The target was a DUF2203 domain-containing protein from unclassified Acidobacteriota.

Target sequence: MLPLLQQLLATAIEKKKASEVIEQEFSRIQNRILLYGGIIPPYAYLAEKKLERDKCVAAIREALGKIEQTGCVVKDLDVGLVDFPSVVNDEQVYLCWKLGEERIHYWHRMDEGFAGRKPLGPADASTPDASKPN

Starting nanobody (VHH), numbered sequentially along the chain: EVQLVESGGGTVQPGGSLRLSCEVSGTDFYNVTEGWDRQAPGKQRELVATIDGYGFINYADSVKGRFAISRDKDKNTVYLEMNNLKPEDTAVYYCDVSVRSLLSSKAEHSWGQGTQVTVSS

Predicted starting complex, target first:
């Protein structure tokens, strides 16, 4: 699961960076039009770039859909942060993994985030260390 | 850009029920947390309920057991079912959505225009 997850995340991050570059270019052109007034927008260029951006977004959504089908949710694509629903002592929690970590070794409560994550006990994922929060 | 359309407010008697709706539209985001805030006259805005991307739900203590938040993914709509309404529930209710952008590194937090809920005899 982790090798597939890593591959899907890498693809999604690559496409997100590409969509961000295009979006920044849209913002720059829009600001130029506002500042100088009466400038004719480069409609053909903008249409071409919108299509390119839409393809990037579609690729990201496809990758996210495949990741979600494995039972996890991407919390932050910019850093590759993923949560996995789990049950520990009849309490629902999230296992937490970040791209670059070799294994799933952390968890947090559902009302906590990455900053509150705690290491798993050495024996299993069902035994969180509640005595040392964050 | 996230766009929010709220509906369902109105005037009811104490003990009555209302259902608020918020249609959330846009395709350029992920990791959506949806919820409701409210603001009574002369009071600060307060969080009422949230539902995150996994479906995990939180309520303010003042509404637990009376309000229920839910989501219909097919309609891109989040609901707040308000039962056993009290005069203290009178407020403007705001749809509250947090997302992450697919087009930037920014997290976005958006509120609707608000819908009035009035509980009076």
């Amino acid at each position: 699961m982790l090798p597939l997850l890593q591959q899907l995340l890498a693809t999604a991050i690559e496409k997100k960076k590409a969509s961000e570059v295009i979006e920044q270019e849209f913002s720059r052109i829009q600001n130029r039009i506002l500042l100088y007034g009466g400038i004719i927008p480069p409609y053909a260029y903008l249409a071409e770039k919108k299509l390119e951006r839409d393809k990037c977004v579609a690729a990201i959504r496809e990758a996210l859909g495949k990741i979600e089908q494995t039972g996890c949710v991407v919390k932050d694509l910019d850093v590759g942060l993923v949560d996995f629903p789990s049950v520990v002592n009849d309490e629902q929690v999230y296992l937490c993994w970040k791209l670059g970590e070799e294994r799933i070794h952390y968890w947090h409560r559902m009302d906590e985030g990455f900053a509150g994550r705690k290491p798993l006990g050495p024996a299993d994922a069902s035994t969180p260390d509640a005595s040392k929060p964050n | 850009e996230v766009q929010l359309v709220e509906s369902g407010g109105g005037t009811v008697q104490p003990g009555g029920s209302l259902r608020l709706s918020c249609e959330v539209s846009g395709t350029d985001f992920y990791n959506v947390t949806e919820g409701w805030d409210r603001q009574a006259p002369g009071k600060q805005r307060e969080l009422v309920a949230t539902i995150d991307g996994y479906g995990f739900i939180n309520y303010a203590d003042s509404v637990k057991g009376r309000f229920a938040i839910s989501r219909d993914k097919d309609k891109n709509t989040v609901y707040l079912e308000m039962n056993n309404l009290k005069p203290e529930d009178t407020a403007v209710y705001y749809c509250d959505v947090s997302v992450r952008s697919l087009l930037s590194s920014k997290a976005e937090h958006s509120w609707g225009q608000g819908t009035q809920v009035t509980v009076s005899s």

All effects on binding described here, like the structures behind them, were predicted by computer, and none was measured at the bench.

The first candidate changed the nanobody's Tyr30 to Gly and Leu102 to Val, and was expected to be a far weaker binder than the starting design. In CDR1, Tyr30 had rested against target Leu64, Asp76 and Leu77 and hydrogen-bonded to the Leu77 backbone. In CDR3, Leu102 had covered target Ile60 and Arg61. Both changes removed packing surface, but the candidate could not be placed reliably on the target, and their effects could not be separated. The starting design remained the incumbent.

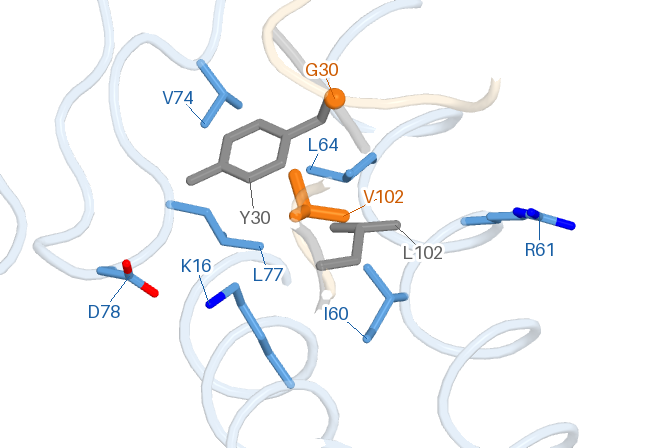
Tyr30 to Gly and Leu102 to Val near target Ile60, Arg61, Leu64 and Leu77, with old side chains gray, new ones orange and target residues blue. Here and below, any dashes link polar atoms that lie close in one sampled model; some don't hold up in repeat predictions, and the text doesn't count them.

Changing Tyr54 to Gly and Asn58 to Arg, both in CDR2, gave what was expected to be a stronger binder. Tyr54 had lain against target Val73, Pro85 and Tyr94 and hydrogen-bonded to the Val73 and Asp83 backbones, whereas glycine only grazed Val73 and Tyr94. Arg58 turned a faint contact with target Asp111 into a salt bridge, and binder Asp52 gained another with target Lys75. Both changes were carried into the new incumbent.

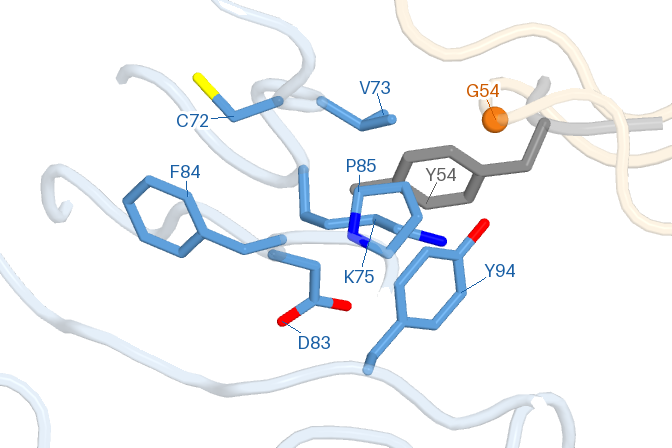
Tyr54 to Gly beside target Val73, Asp83, Pro85 and Tyr94.

With Tyr30 changed to His, the nanobody was expected to be a much weaker binder. Histidine still met target Leu64 and Val74 but lost Asp76 and Leu77, probably being too short to make tyrosine's backbone hydrogen bond. Binder Asn31 and Asp52 also lost their polar links to target Lys75.

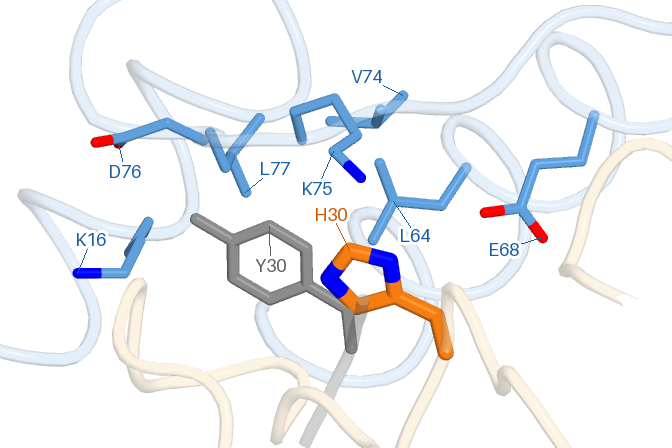
Tyr30 to His among target Leu64, Val74, Asp76 and Leu77.

Ser104 to Asn, in CDR3, left predicted binding about level with the incumbent and was not kept. Both residues hydrogen-bonded to target Lys16 through their own backbone, an interaction that need not depend on the side chain. A new bond from binder Ser105 to target Asp78 brought no evident benefit.

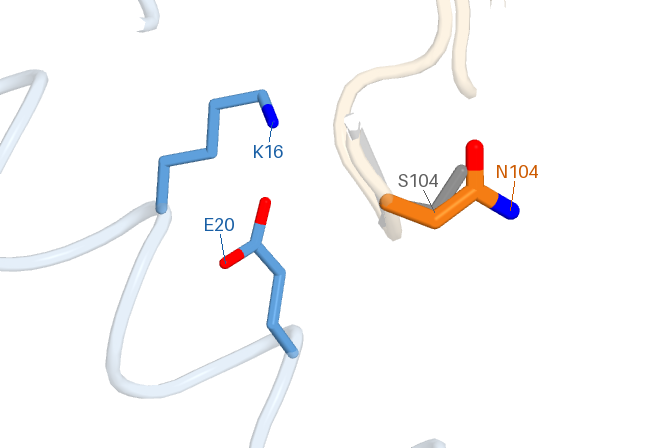
Ser104 to Asn near target Lys16 and Glu20.

Reverting Arg58 to Asn produced a candidate expected to bind about as well as the incumbent. The salt bridge to target Asp111 disappeared, leaving only a light touch on target Met110. That bridge therefore seemed dispensable, which pointed to Gly54 as the source of the earlier gain. The incumbent retained Arg58.

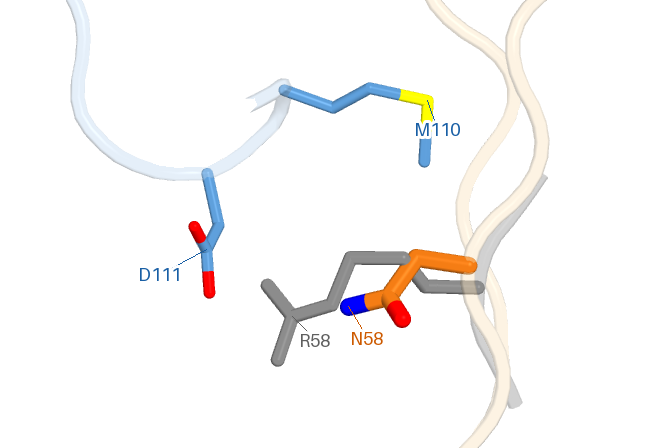
Arg58 to Asn beside target Met110 and Asp111.

The candidate changing Asn31 to Gln, in CDR1, was expected to be neither stronger nor weaker, and was set aside. Asn31 had leaned on target Lys75 and hydrogen-bonded to its backbone, while the longer glutamine found no lasting partner. Binder Tyr30 also lost contact with target Asp76, though a new salt bridge from binder Lys73 to target Glu68 may have compensated.

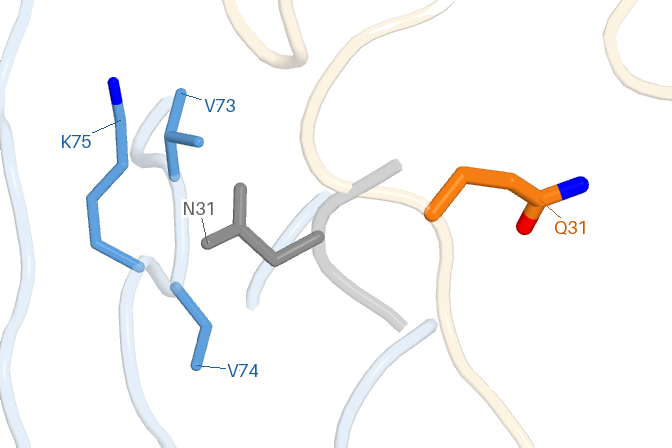
Asn31 to Gln alongside target Val73, Val74 and Lys75.

Ser104 to Gln made little difference to expected binding, so the incumbent stood. The binder's backbone again held target Lys16. Binder Arg100 gained a salt bridge to target Asp78, and Ser105 gained hydrogen bonds to target Glu20 and Asp78. Such polar contacts may add little when they merely replace bonds to water.

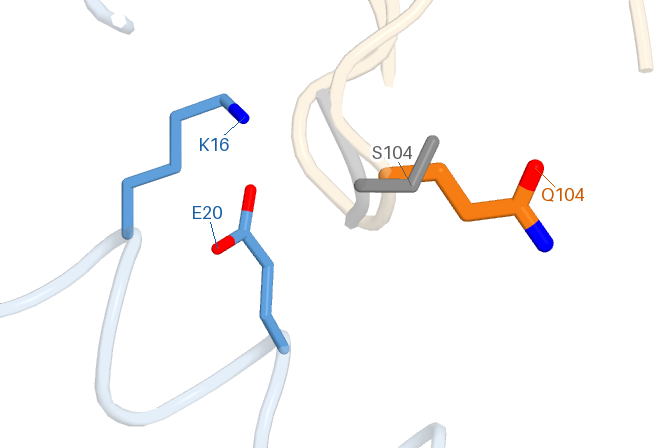
Ser104 to Gln near target Lys16 and Glu20.

A binder of similar strength was expected from Phe56 to Tyr, in CDR2, and the change was not adopted. Either ring sat against target Met110, whose flexible, sulfur-containing side chain suits aromatic partners. The added hydroxyl made no bond to the target.

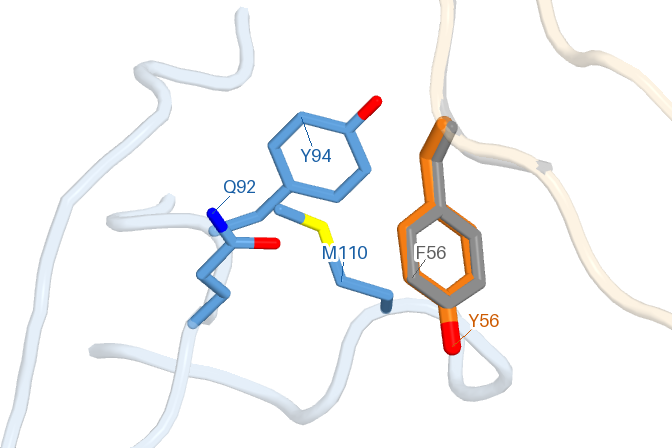
Phe56 to Tyr near target Gln92, Tyr94 and Met110.

Gly53 to Ser, also in CDR2, was expected to give a stronger binder, and this candidate became the incumbent. Glycine had brushed target Val73, and serine brushed both Val73 and Lys75. Binder Ser105 gained a hydrogen bond to target Asp78, but that bond had appeared before without benefit. The contacts did not explain the gain, although serine may have steadied a glycine-rich loop.

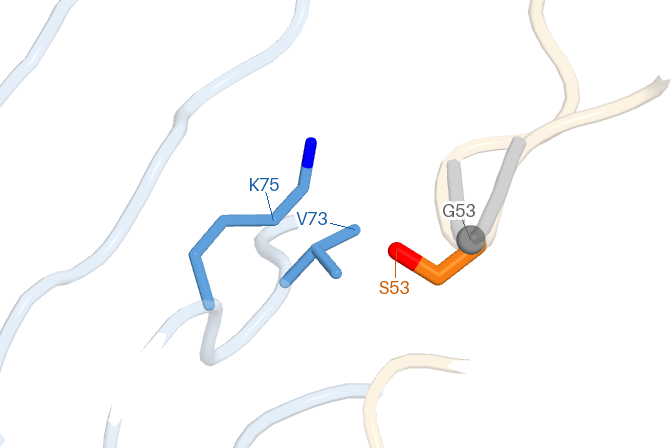
Gly53 to Ser beside target Val73 and Lys75.

Pairing Tyr30 to Asn with Gly54 to His yielded what was expected to be a far weaker binder. In the incumbent, Tyr30 bonded to the backbone of target Leu77, and the Gly54 backbone bonded to target Tyr94. No trustworthy arrangement of the new complex emerged, so contacts could not show which change mattered more.

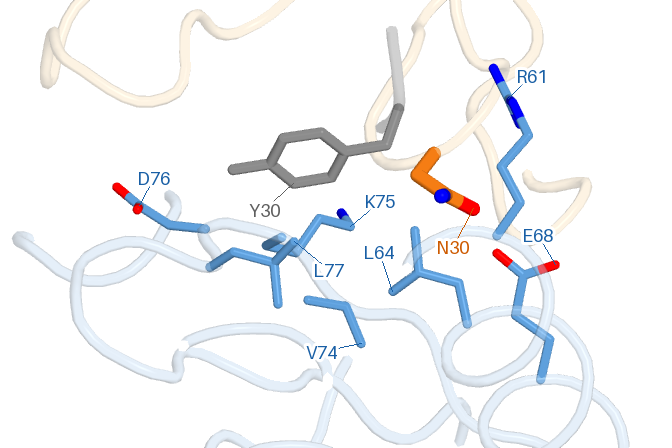
Tyr30 to Asn, overlaid on the incumbent's pose, near target Leu64, Asp76 and Leu77.

The candidate changing Tyr30 to Glu was expected to be a much weaker binder. Glutamate held no stable contact, plausibly because a negative charge suited neither the target's nonpolar Leu64 and Leu77 nor its acidic Asp76. The nanobody shifted, and its Thr27 and Phe29 lost their backbone bonds to target Arg61. New contacts, including a salt bridge from binder Asp28 to that arginine, did not make up the difference.

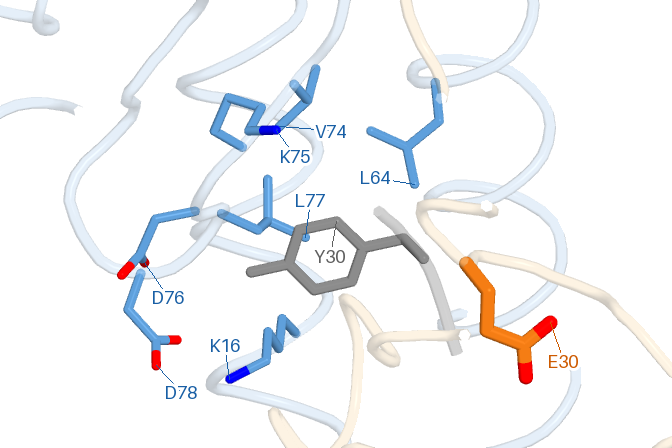
Tyr30 to Glu among target Leu64, Asp76, Leu77 and Asp78.

A weaker binder was expected when Asp52 to Asn was combined with Phe56 to Arg. In CDR2, Asp52 had formed a salt bridge with target Lys75 and a hydrogen bond with target Tyr94, but neutral asparagine only skimmed Tyr94. Arg56 preserved the contact with target Met110. The lost negative charge was thus a plausible cause, though it was not isolated.

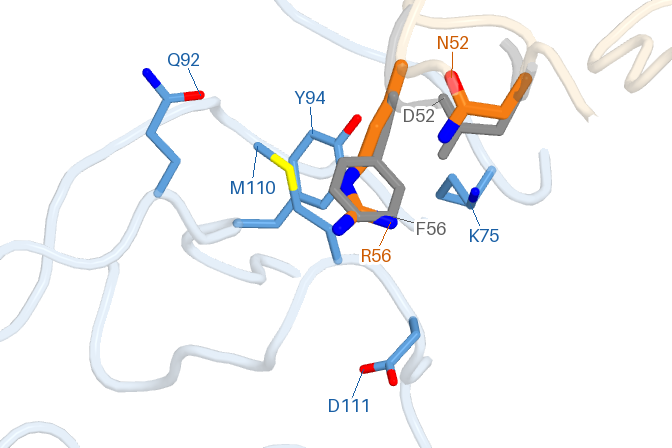
Asp52 to Asn and Phe56 to Arg near target Lys75, Tyr94 and Met110.

Asn31 to Gln together with Gly54 to Trp was expected to make a far weaker binder. Tryptophan spread over a target patch including Val73, Phe84, Pro85 and Tyr94, yet binder Asp52 lost its bridge to target Lys75 and its packing against Tyr94. Gln31 again lacked a partner. Since that change had been tolerated earlier, the likelier cause was the bulky ring disturbing Asp52.

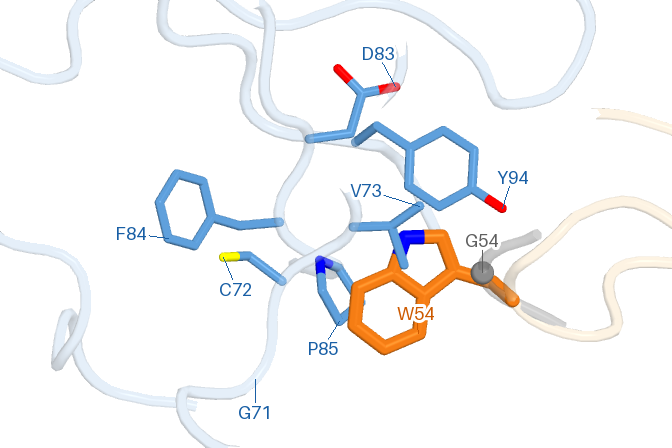
Gly54 to Trp against target Val73, Phe84, Pro85 and Tyr94.

The next candidate changed Tyr30 to Phe and Arg58 to Lys, and was expected to be a much weaker binder. Lys58 maintained the bridge to target Asp111. Phe30 touched target Leu64 and Val74 but, lacking a hydroxyl, could not bond to the Leu77 backbone. The binder also lost its CDR1 backbone bonds to target Arg61 and its bridge to target Lys75. Given the earlier tolerance at position 58, the missing hydroxyl was the main suspect.

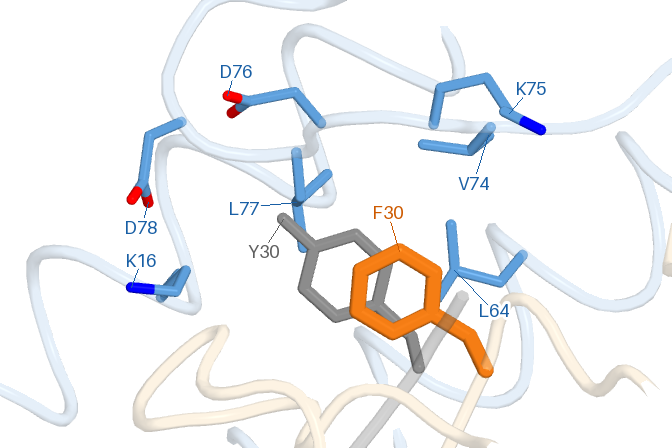
Tyr30 to Phe among target Leu64, Val74 and Leu77.

With Asp52 changed to Asn and Gly54 to Tyr, the expectation was a weaker binder. Asn52 let go of target Lys75 and Tyr94. Tyr54 settled against target Val73, Asp83 and Tyr94 but lacked glycine's backbone bond to Tyr94. Added packing apparently could not replace the polar links, though either change might have contributed.

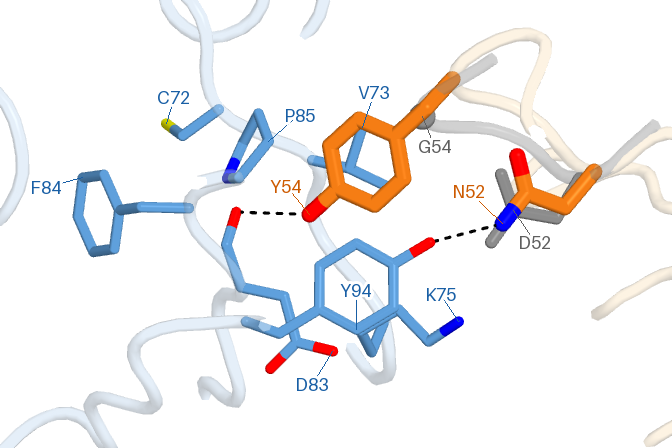
Asp52 to Asn and Gly54 to Tyr near target Val73, Lys75, Asp83 and Tyr94.

Leu102 to Trp and Ser104 to His were jointly expected to give a weaker binder. Tryptophan extended along the target helix to Val57 and Leu64, but the binder's backbone bonds from position 102 to target Ser19 and from 104 to target Lys16 vanished. Binder Tyr30 lost contact with Leu64, and Thr27 and Phe29 lost their bonds to target Arg61, suggesting that the large ring crowded CDR1.

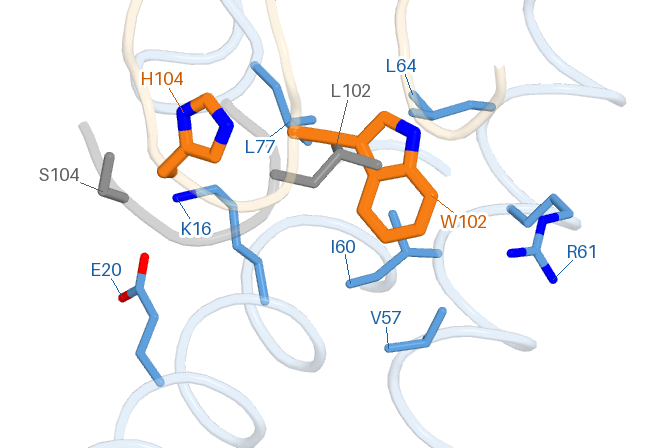
Leu102 to Trp and Ser104 to His near target Lys16, Ile60, Arg61 and Leu64.

Asp28 to Ser, in CDR1, was expected to leave binding about unchanged and was not retained. Aspartate had made only glancing contact with target Val57 and Arg61, and serine with Val57 alone, so there was probably little to lose.

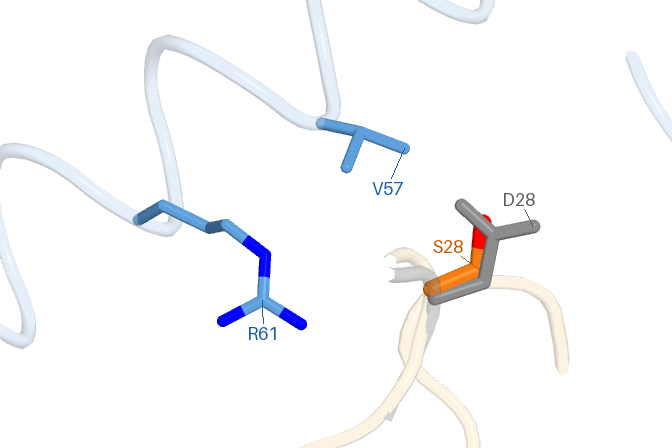
Asp28 to Ser beside target Val57 and Arg61.

The candidate changing Phe56 to Trp was expected to be roughly as strong a binder as the incumbent, which stayed in place. Tryptophan kept target Met110, reached Pro85, Val87, Gln92 and Tyr94, and hydrogen-bonded to the Val93 backbone. The contacts did not reveal why this broader footprint brought no gain.

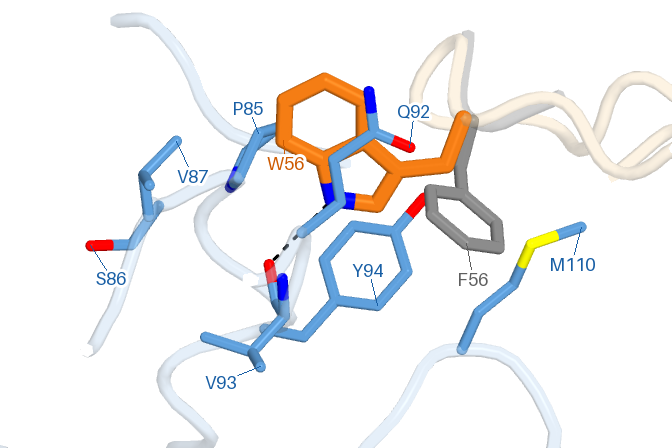
Phe56 to Trp among target Pro85, Val87, Val93, Tyr94 and Met110.

The best design overall carried Gly53 to Ser, Tyr54 to Gly and Asn58 to Arg. It was expected to be a far stronger binder than the starting nanobody, with moderate confidence in its modelled interface.

Final sequence: EVQLVESGGGTVQPGGSLRLSCEVSGTDFYNVTEGWDRQAPGKQRELVATIDSGGFIRYADSVKGRFAISRDKDKNTVYLEMNNLKPEDTAVYYCDVSVRSLLSSKAEHSWGQGTQVTVSS

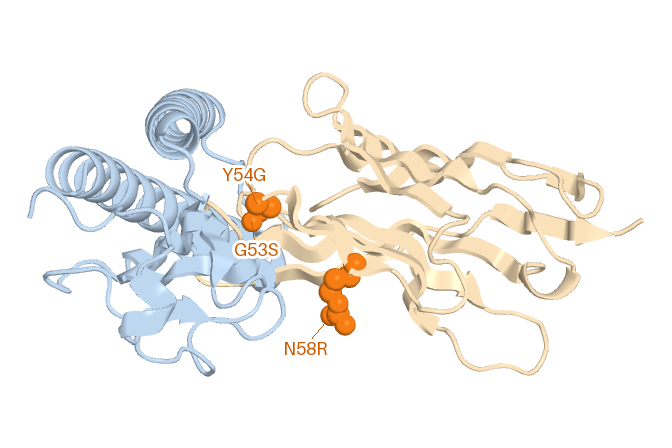
The whole final complex, with the target pale blue, the binder pale orange and side chains that differ from the start as orange spheres.

The predictions most clearly favored tyrosine at binder position 30, with a ring to lie against target Leu64, Asp76 and Leu77 and a hydroxyl to reach the Leu77 backbone. In CDR2, they favored an acidic Asp52 facing target Lys75 and Tyr94, followed by small residues, Ser53 and Gly54. In CDR3, they favored a medium-sized hydrophobic Leu102 on target Ile60 and Arg61, although positions 52 and 102 were only ever changed alongside others. The modelled interface also used the binder's Thr27 and Phe29 backbones at target Arg61, its Arg100 at target Asp76 and its Leu103 at target Glu23 and Arg53, none of which was varied.

Binder position 56 accepted phenylalanine, tyrosine or tryptophan against target Met110, and positions 28, 31, 58 and 104 tolerated the single changes tried. The predictions argued against replacing Tyr30 and, less certainly, against neutralizing Asp52 or placing bulky rings at 54 or 102, even where those rings touched more of the target.